# An antibody Fv against the charged helices of a KTSC domain protein

The site on this bacterial KTSC domain-containing protein poses an awkward chemical problem. Its helices display acidic and basic side chains close together, with a few hydrophobic ones among them, so a binder must cover the nonpolar surface without stranding the neighboring charges. Nothing here was measured: the structures are predictions, and every judgment about binding is inferred from them.

Target: MSAKEDKFKEIFFTIKEELPSASLEIEADNVSITINSNNPDPTKISMEVTDHVYRVIYWDGYAINEYYDYQNFNKALKKFRKFSEKALINIKKFGIK

Starting Fv: VH: DVQLVESGGGLVQPGGSLRLSCTVSGITLKYSLMTWVRQAPGKGLEYIGYIDFDGDTDYADSVKGRFTISKDTSKNTVYLQMNSLRAEDTAVYYCARLNYLLKLLKLWGQGTLVTVSS VL: DIQMTQSPSTLSASVGDRVTITCQSSQNFGEYNFLSWYQQKPGKAPKLLIYWADKLESGVPSRFSGSGSGTEFTLTISSLQPDDFATYYCAGYFDSYTVTFGQGTKLEIK

The two are predicted to dock like this:
């Protein structure tokens, strides 16, 4: 539990360093990082867990909604990091949507 | 305000050992990837190694086997243990924080000088 | 083995000149061009100027610009100021966490 939470916290604090409006929510079956803004449906990276399936979701706050399913946590975490990288790069290039 | 402060530099004889410290404030070391970079007098920047969030390390070939990076998250401090020192290890040693999502070293300490001389 | 080669090694210029420094990589960077440019003055830590080849870091004067992709990158100072006399380094990331520096370009007053 705490070791998995630390993995999400490392990603979150790296994002928050550049985007102070970021927030992290950790629940038993769901983890999300949200880039808060005036947009009522802001940019979000999340992982949902149901019955041994880890679903990793990227919502860009505007048009793109991508997800992938994994049975292995480390593969899901790797994708979560890639979505976090993509989100941060896109926001730094184009601004918060 | 984020600060990275290196310490522990000084004069040491060839074959000797020295431990450098990098104390961080304004950020949490537990969630930071830390990098060591050195610069010999009048020369360029040289990557030395990093320590990641899990305590996993990497080293440049020039120091592999002689240098060890470790951390104490309770003291917010990263260490560079340098053994079997050589004259070519004479340099200013910097610690820096890698933003691994952006791939850049934005936060640097001011450095500490290590002189390896008889 | 990844190598970053800067040219020239030393450059003499006058205030007001347009200055160009080149960085060449032995390996292709790919889509995001994780190449940065740093300025360093004597006795000081390097300062980030440009990241992702062409993105200006906050607080860096607009006379600095970067360009390039793949294996060839350029730092340009459009009108050199007294504060710009320093050494410049490119730096590249090819693995997640490892950095490779160019050898540096010293920019001196003519």

Numbering runs sequentially along each chain, rather than by an antibody scheme. Binder residues are marked VH or VL, and unmarked residues belong to the target. Each variant is built on and compared with the working design, the best one so far.

## Heavy-chain loops along the acidic patch

Replacing VH Arg97 with His, in CDR-H3, is predicted to strengthen binding. The arginine forms a salt bridge with Glu17, whereas the histidine hydrogen-bonds to that residue and packs against it. VH Asn99 also gains hydrogen bonds to Glu17 and the Thr14 backbone, and VH Tyr100 settles against Glu10. The shorter side chain may let the loop seat better, repaying the lost ion pair. This becomes the working design.

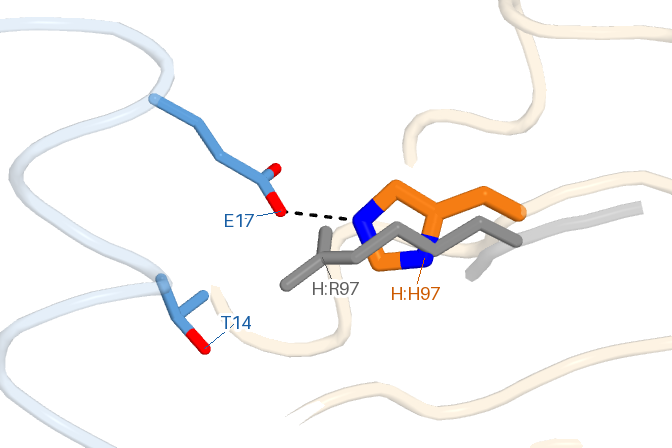
VH Arg97 to His near Thr14 and Glu17, with the old side chain gray, the new one orange and target residues blue. The close-ups each come from a single predicted structure, whose polar contacts are dashed; only those that persist from model to model count as bonds in the text.

Changing VH Tyr31 to Phe, in CDR-H1, leaves computed binding about the same. The hydrogen bond to Asp6 goes, but the ring still lies against Asp6, Lys9, Glu10 and Phe13, suggesting that the hydroxyl adds little. The working design keeps tyrosine.

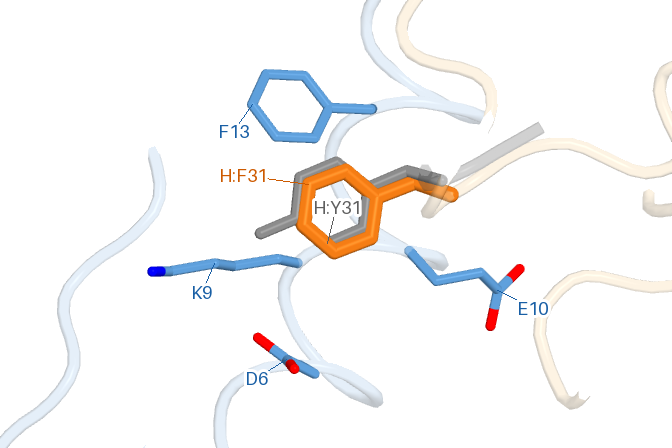
VH Tyr31 to Phe beside Asp6, Lys9, Glu10 and Phe13.

With VH Lys106 to Asn, in CDR-H3, predicted binding is weaker. A salt bridge with Glu18 gives way to a hydrogen bond with Glu17, and VH Tyr100 loses its hydrogen bond and packing with Glu10. A neutral amide seems a poor substitute for a positive charge here, so lysine stays.

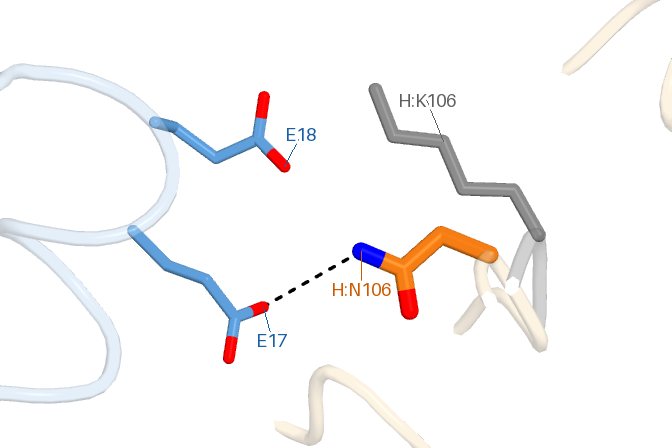
VH Lys106 to Asn near Glu17 and Glu18.

VH Tyr100 to Val, in the same loop, comes out far behind in the prediction. Tyrosine hydrogen-bonds to Glu10 and rests on Glu10 and Thr14, while valine only grazes those residues and Arg81. It probably lacks the reach to cover this surface, and it has no hydroxyl to offer. Tyrosine is retained.

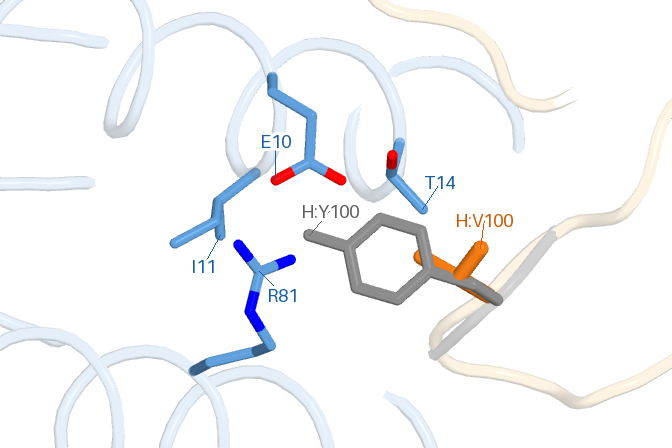
VH Tyr100 to Val with Glu10, Ile11, Thr14 and Arg81.

## CDR-L2 and CDR-H1

Turning VL Lys55 to Pro, in CDR-L2, makes little difference to predicted binding. In the working design this lysine only brushes Lys92 and Lys93. Proline makes no lasting contact, although the framework residue VL Tyr51 comes to rest on Lys92. The lysine apparently contributes little, and the working design is unchanged.

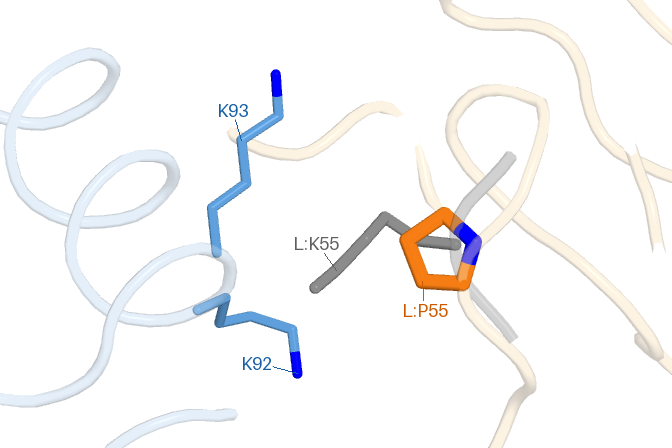
VL Lys55 to Pro near Lys92 and Lys93.

For VH Tyr31 to Lys, computed binding goes down sharply. Lysine might seem a natural partner for Asp6 and Glu10, but the prediction cannot place this complex reliably, so there are no new contacts to interpret. Losing the ring's broad packing is a plausible cause, and the variant is dropped.

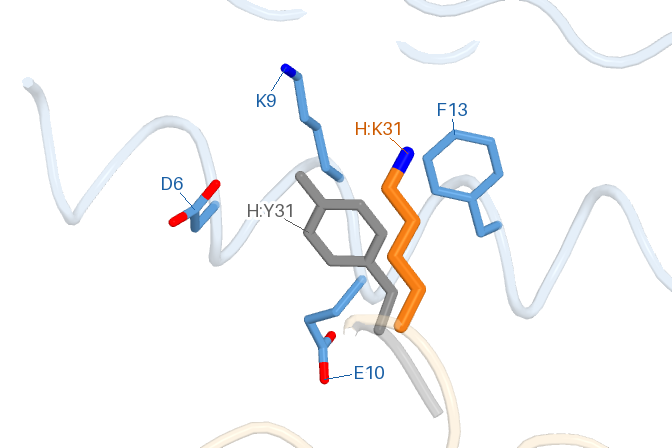
VH Tyr31 to Lys, laid onto the earlier design's pose, with Asp6, Lys9, Glu10 and Phe13.

The VL Lys55 to Tyr variant is predicted to bind more tightly. Where lysine made only glancing contact, tyrosine packs against Lys93. An aromatic ring suits the long aliphatic stem of a lysine, and since proline also removed the positive charge without benefit, the added packing is the likelier explanation. This replacement joins the working design.

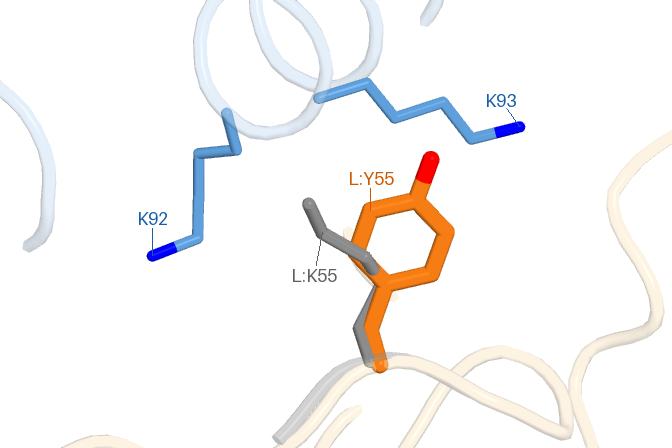
VL Lys55 to Tyr beside Lys92 and Lys93.

Trimming VH Tyr31 to Ala is predicted to weaken binding greatly. Alanine still touches Glu10 and Phe13 but no longer reaches Asp6 or Lys9. Because phenylalanine did without the hydrogen bond, the cost probably lies in the missing ring. Alanine is not kept.

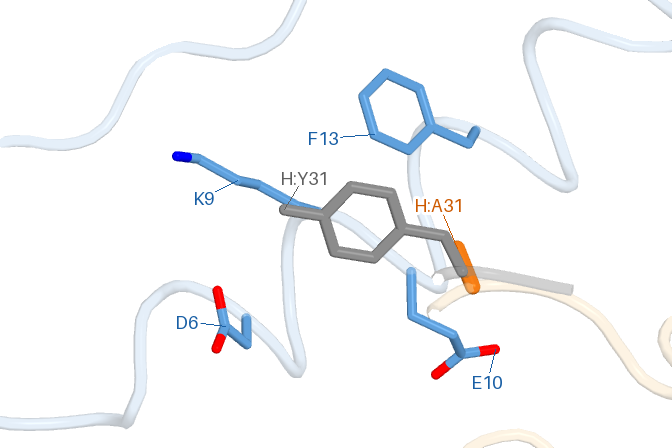
VH Tyr31 to Ala with Asp6, Lys9, Glu10 and Phe13.

## The polar network and packing of the VH loops

When VH Asn99 goes to Tyr, in CDR-H3, predicted binding is much weaker. Asparagine bridges the Thr14 backbone and Glu17 with hydrogen bonds; tyrosine merely skims Glu17 and Glu18. VH His97 loses its hold on Glu17 too, and VH Tyr31 its bond to Asp6. The ring seems too bulky for this spot, and asparagine remains.

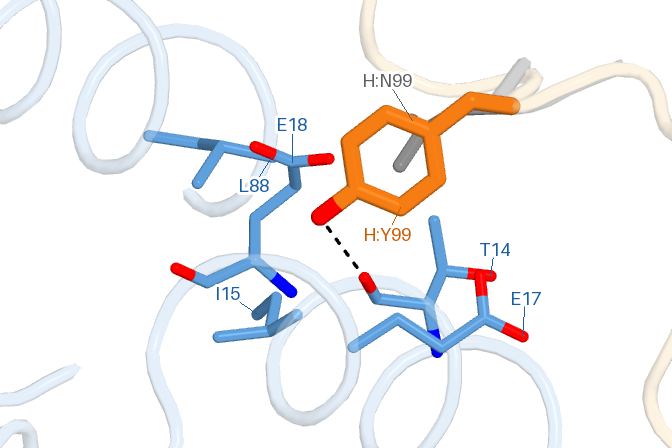
VH Asn99 to Tyr among Thr14, Ile15, Glu17, Glu18 and Leu88.

VH Lys106 to Ser comes out behind in the prediction. Serine makes no persistent target contact, so the Glu18 salt bridge disappears, as do the hydrogen bonds from VH Asn99 and VH Tyr100. Lysine does sit near the like charge of Lys92, but both neutral replacements suggest that pairing with Glu18 outweighs this. It stays in place.

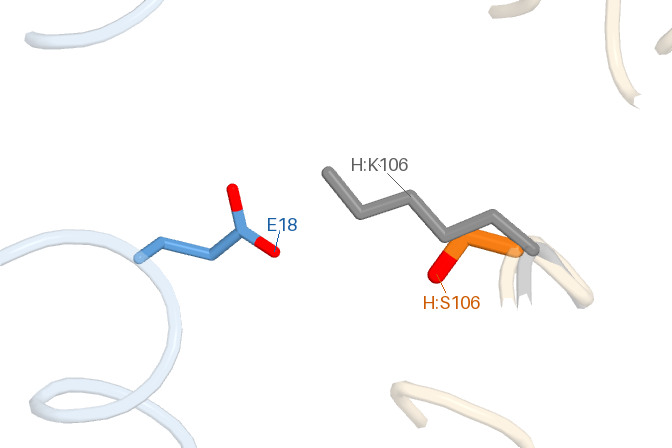
VH Lys106 to Ser near Glu18.

Lengthening VH Asn99 to Gln makes computed binding go down steeply. Glutamine keeps the bond to the Thr14 backbone but misses Glu17, while VH His97 packs less well and VH Tyr100 lets go of Glu10. Even one extra methylene appears to upset the network, so, as with tyrosine, size is the likely problem. The variant is set aside.

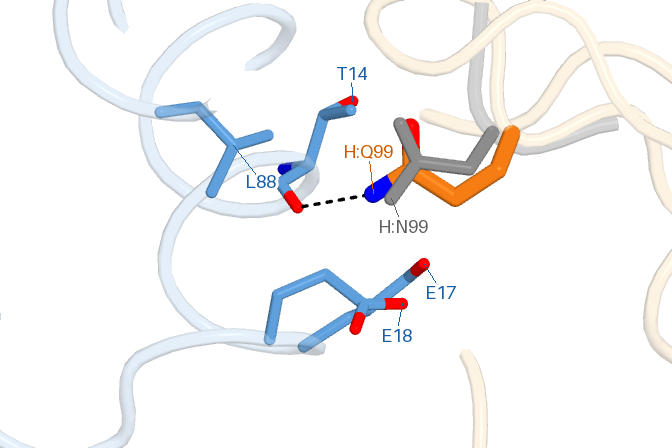
VH Asn99 to Gln with Thr14, Glu17, Glu18 and Leu88.

The VH Tyr31 to His variant is predicted to bind more weakly. Histidine packs on Lys9, Glu10 and Phe13 but loses Asp6 altogether. Its smaller, more polar ring seems a partial substitute, costing less than alanine or lysine yet not matching phenylalanine. Tyrosine is kept.

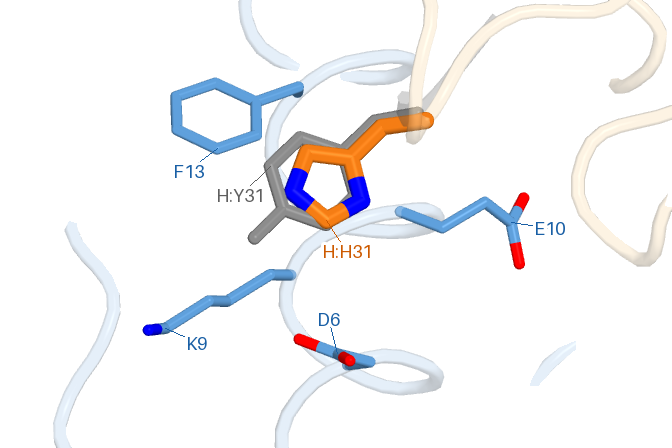
VH Tyr31 to His beside Asp6, Lys9, Glu10 and Phe13.

Swapping VH Leu101 to Ile, in CDR-H3, is predicted to weaken binding. Isoleucine preserves the packing on Thr14, Glu85 and Leu88 and even adds Ile89. However, VH Leu102 loses Ile89, and VH His97 and VH Asn99 each loosen their contact with Glu17. Branching closer to the backbone may nudge the loop out of position, and leucine is retained.

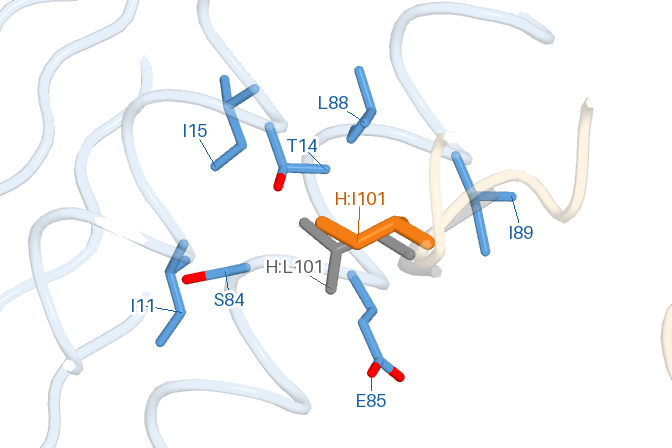
VH Leu101 to Ile among Thr14, Glu85, Leu88 and Ile89.

With the neighboring VH Leu102 to Ala, computed binding goes up. Leucine touches Glu18, Leu88, Ile89 and Lys92, and alanine only Leu88, so local packing does not explain the gain. Elsewhere, VH Leu104 now meets Glu18 and VL Tyr32 meets Glu85, hinting that less bulk lets the surrounding residues close in. Alanine is carried forward.

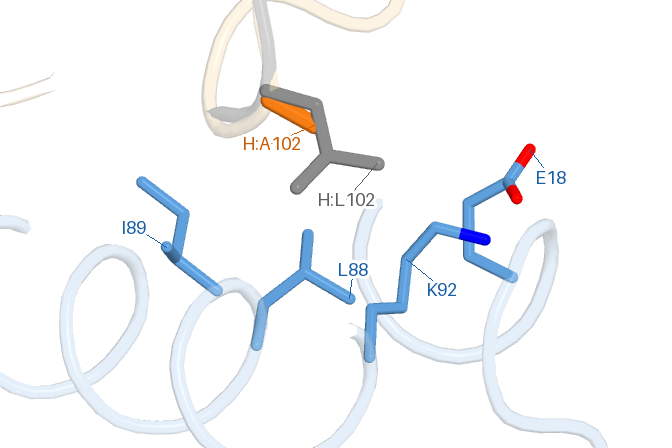
VH Leu102 to Ala with Glu18, Leu88, Ile89 and Lys92.

## CDR-L1 beside Ile89

Predicted binding is weaker for VL Phe34 to Leu, in CDR-L1. Phenylalanine packs against Ile89, while leucine forms no stable contact with the target. Hydrophobicity alone seems insufficient without the ring's reach, so phenylalanine stays.

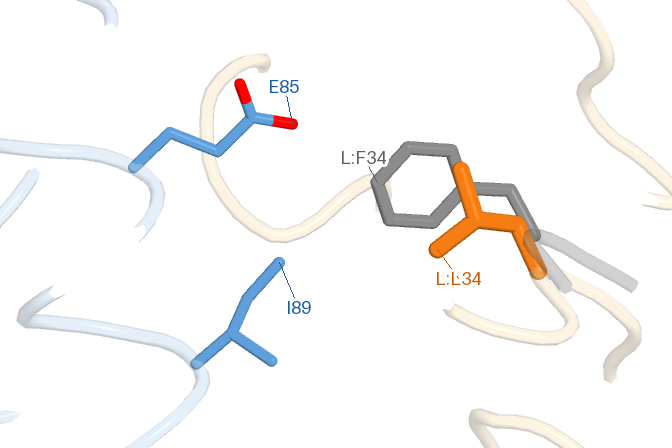
VL Phe34 to Leu near Glu85 and Ile89.

VL Tyr32 to Gly, in the same loop, comes out roughly level in the prediction. Packing on Glu85 and Ile89 vanishes, and VH Leu101 loses Leu88. The contacts do not explain why this costs so little. The working design keeps its tyrosine.

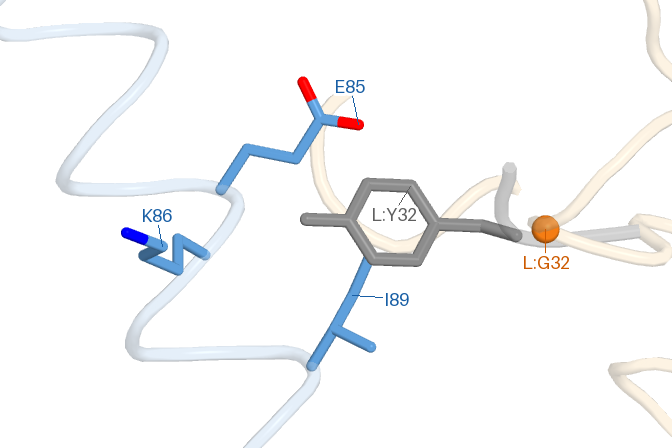
VL Tyr32 to Gly with Glu85, Lys86 and Ile89.

## What the helical surface asks of a binder

The best design combines VH Arg97 to His, VL Lys55 to Tyr and VH Leu102 to Ala. It is predicted to bind far more tightly than the starting Fv, with a confidently modelled interface.

Final Fv: VH: DVQLVESGGGLVQPGGSLRLSCTVSGITLKYSLMTWVRQAPGKGLEYIGYIDFDGDTDYADSVKGRFTISKDTSKNTVYLQMNSLRAEDTAVYYCAHLNYLAKLLKLWGQGTLVTVSS VL: DIQMTQSPSTLSASVGDRVTITCQSSQNFGEYNFLSWYQQKPGKAPKLLIYWADYLESGVPSRFSGSGSGTEFTLTISSLQPDDFATYYCAGYFDSYTVTFGQGTKLEIK

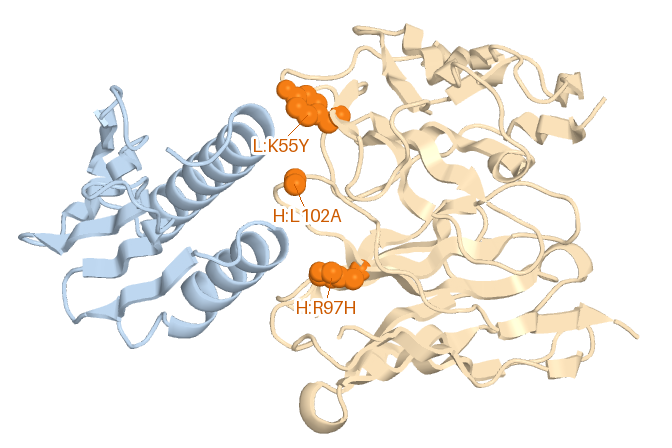
The whole final complex, with the target pale blue, the binder pale orange and side chains that differ from the start as orange spheres.

The predictions favor aromatic rings laid across the helices: Tyr or Phe at VH 31 over Asp6, Lys9, Glu10 and Phe13, Tyr at VH 100 on Glu10 and Thr14, Phe at VL 34 on Ile89, and Tyr at VL 55 on Lys93. Around Glu17 they favor compact hydrogen-bonding side chains, His at VH 97 and Asn at VH 99, while Glu18 is best served by Lys at VH 106. Against Leu88, they prefer Leu at VH 101 and a small residue at VH 102.

VL Tyr32 appears dispensable. The salt bridges from VH Lys30 to Asp6 and VH Asp54 to Lys7, and the packing of VH Phe53 and VL Trp52, persist but are untested. The changes to avoid, on these predictions, are giving up the six-membered rings at VH 31, VH 100 or VL 34, enlarging VH 99, putting isoleucine at VH 101, and removing the charge at VH 106.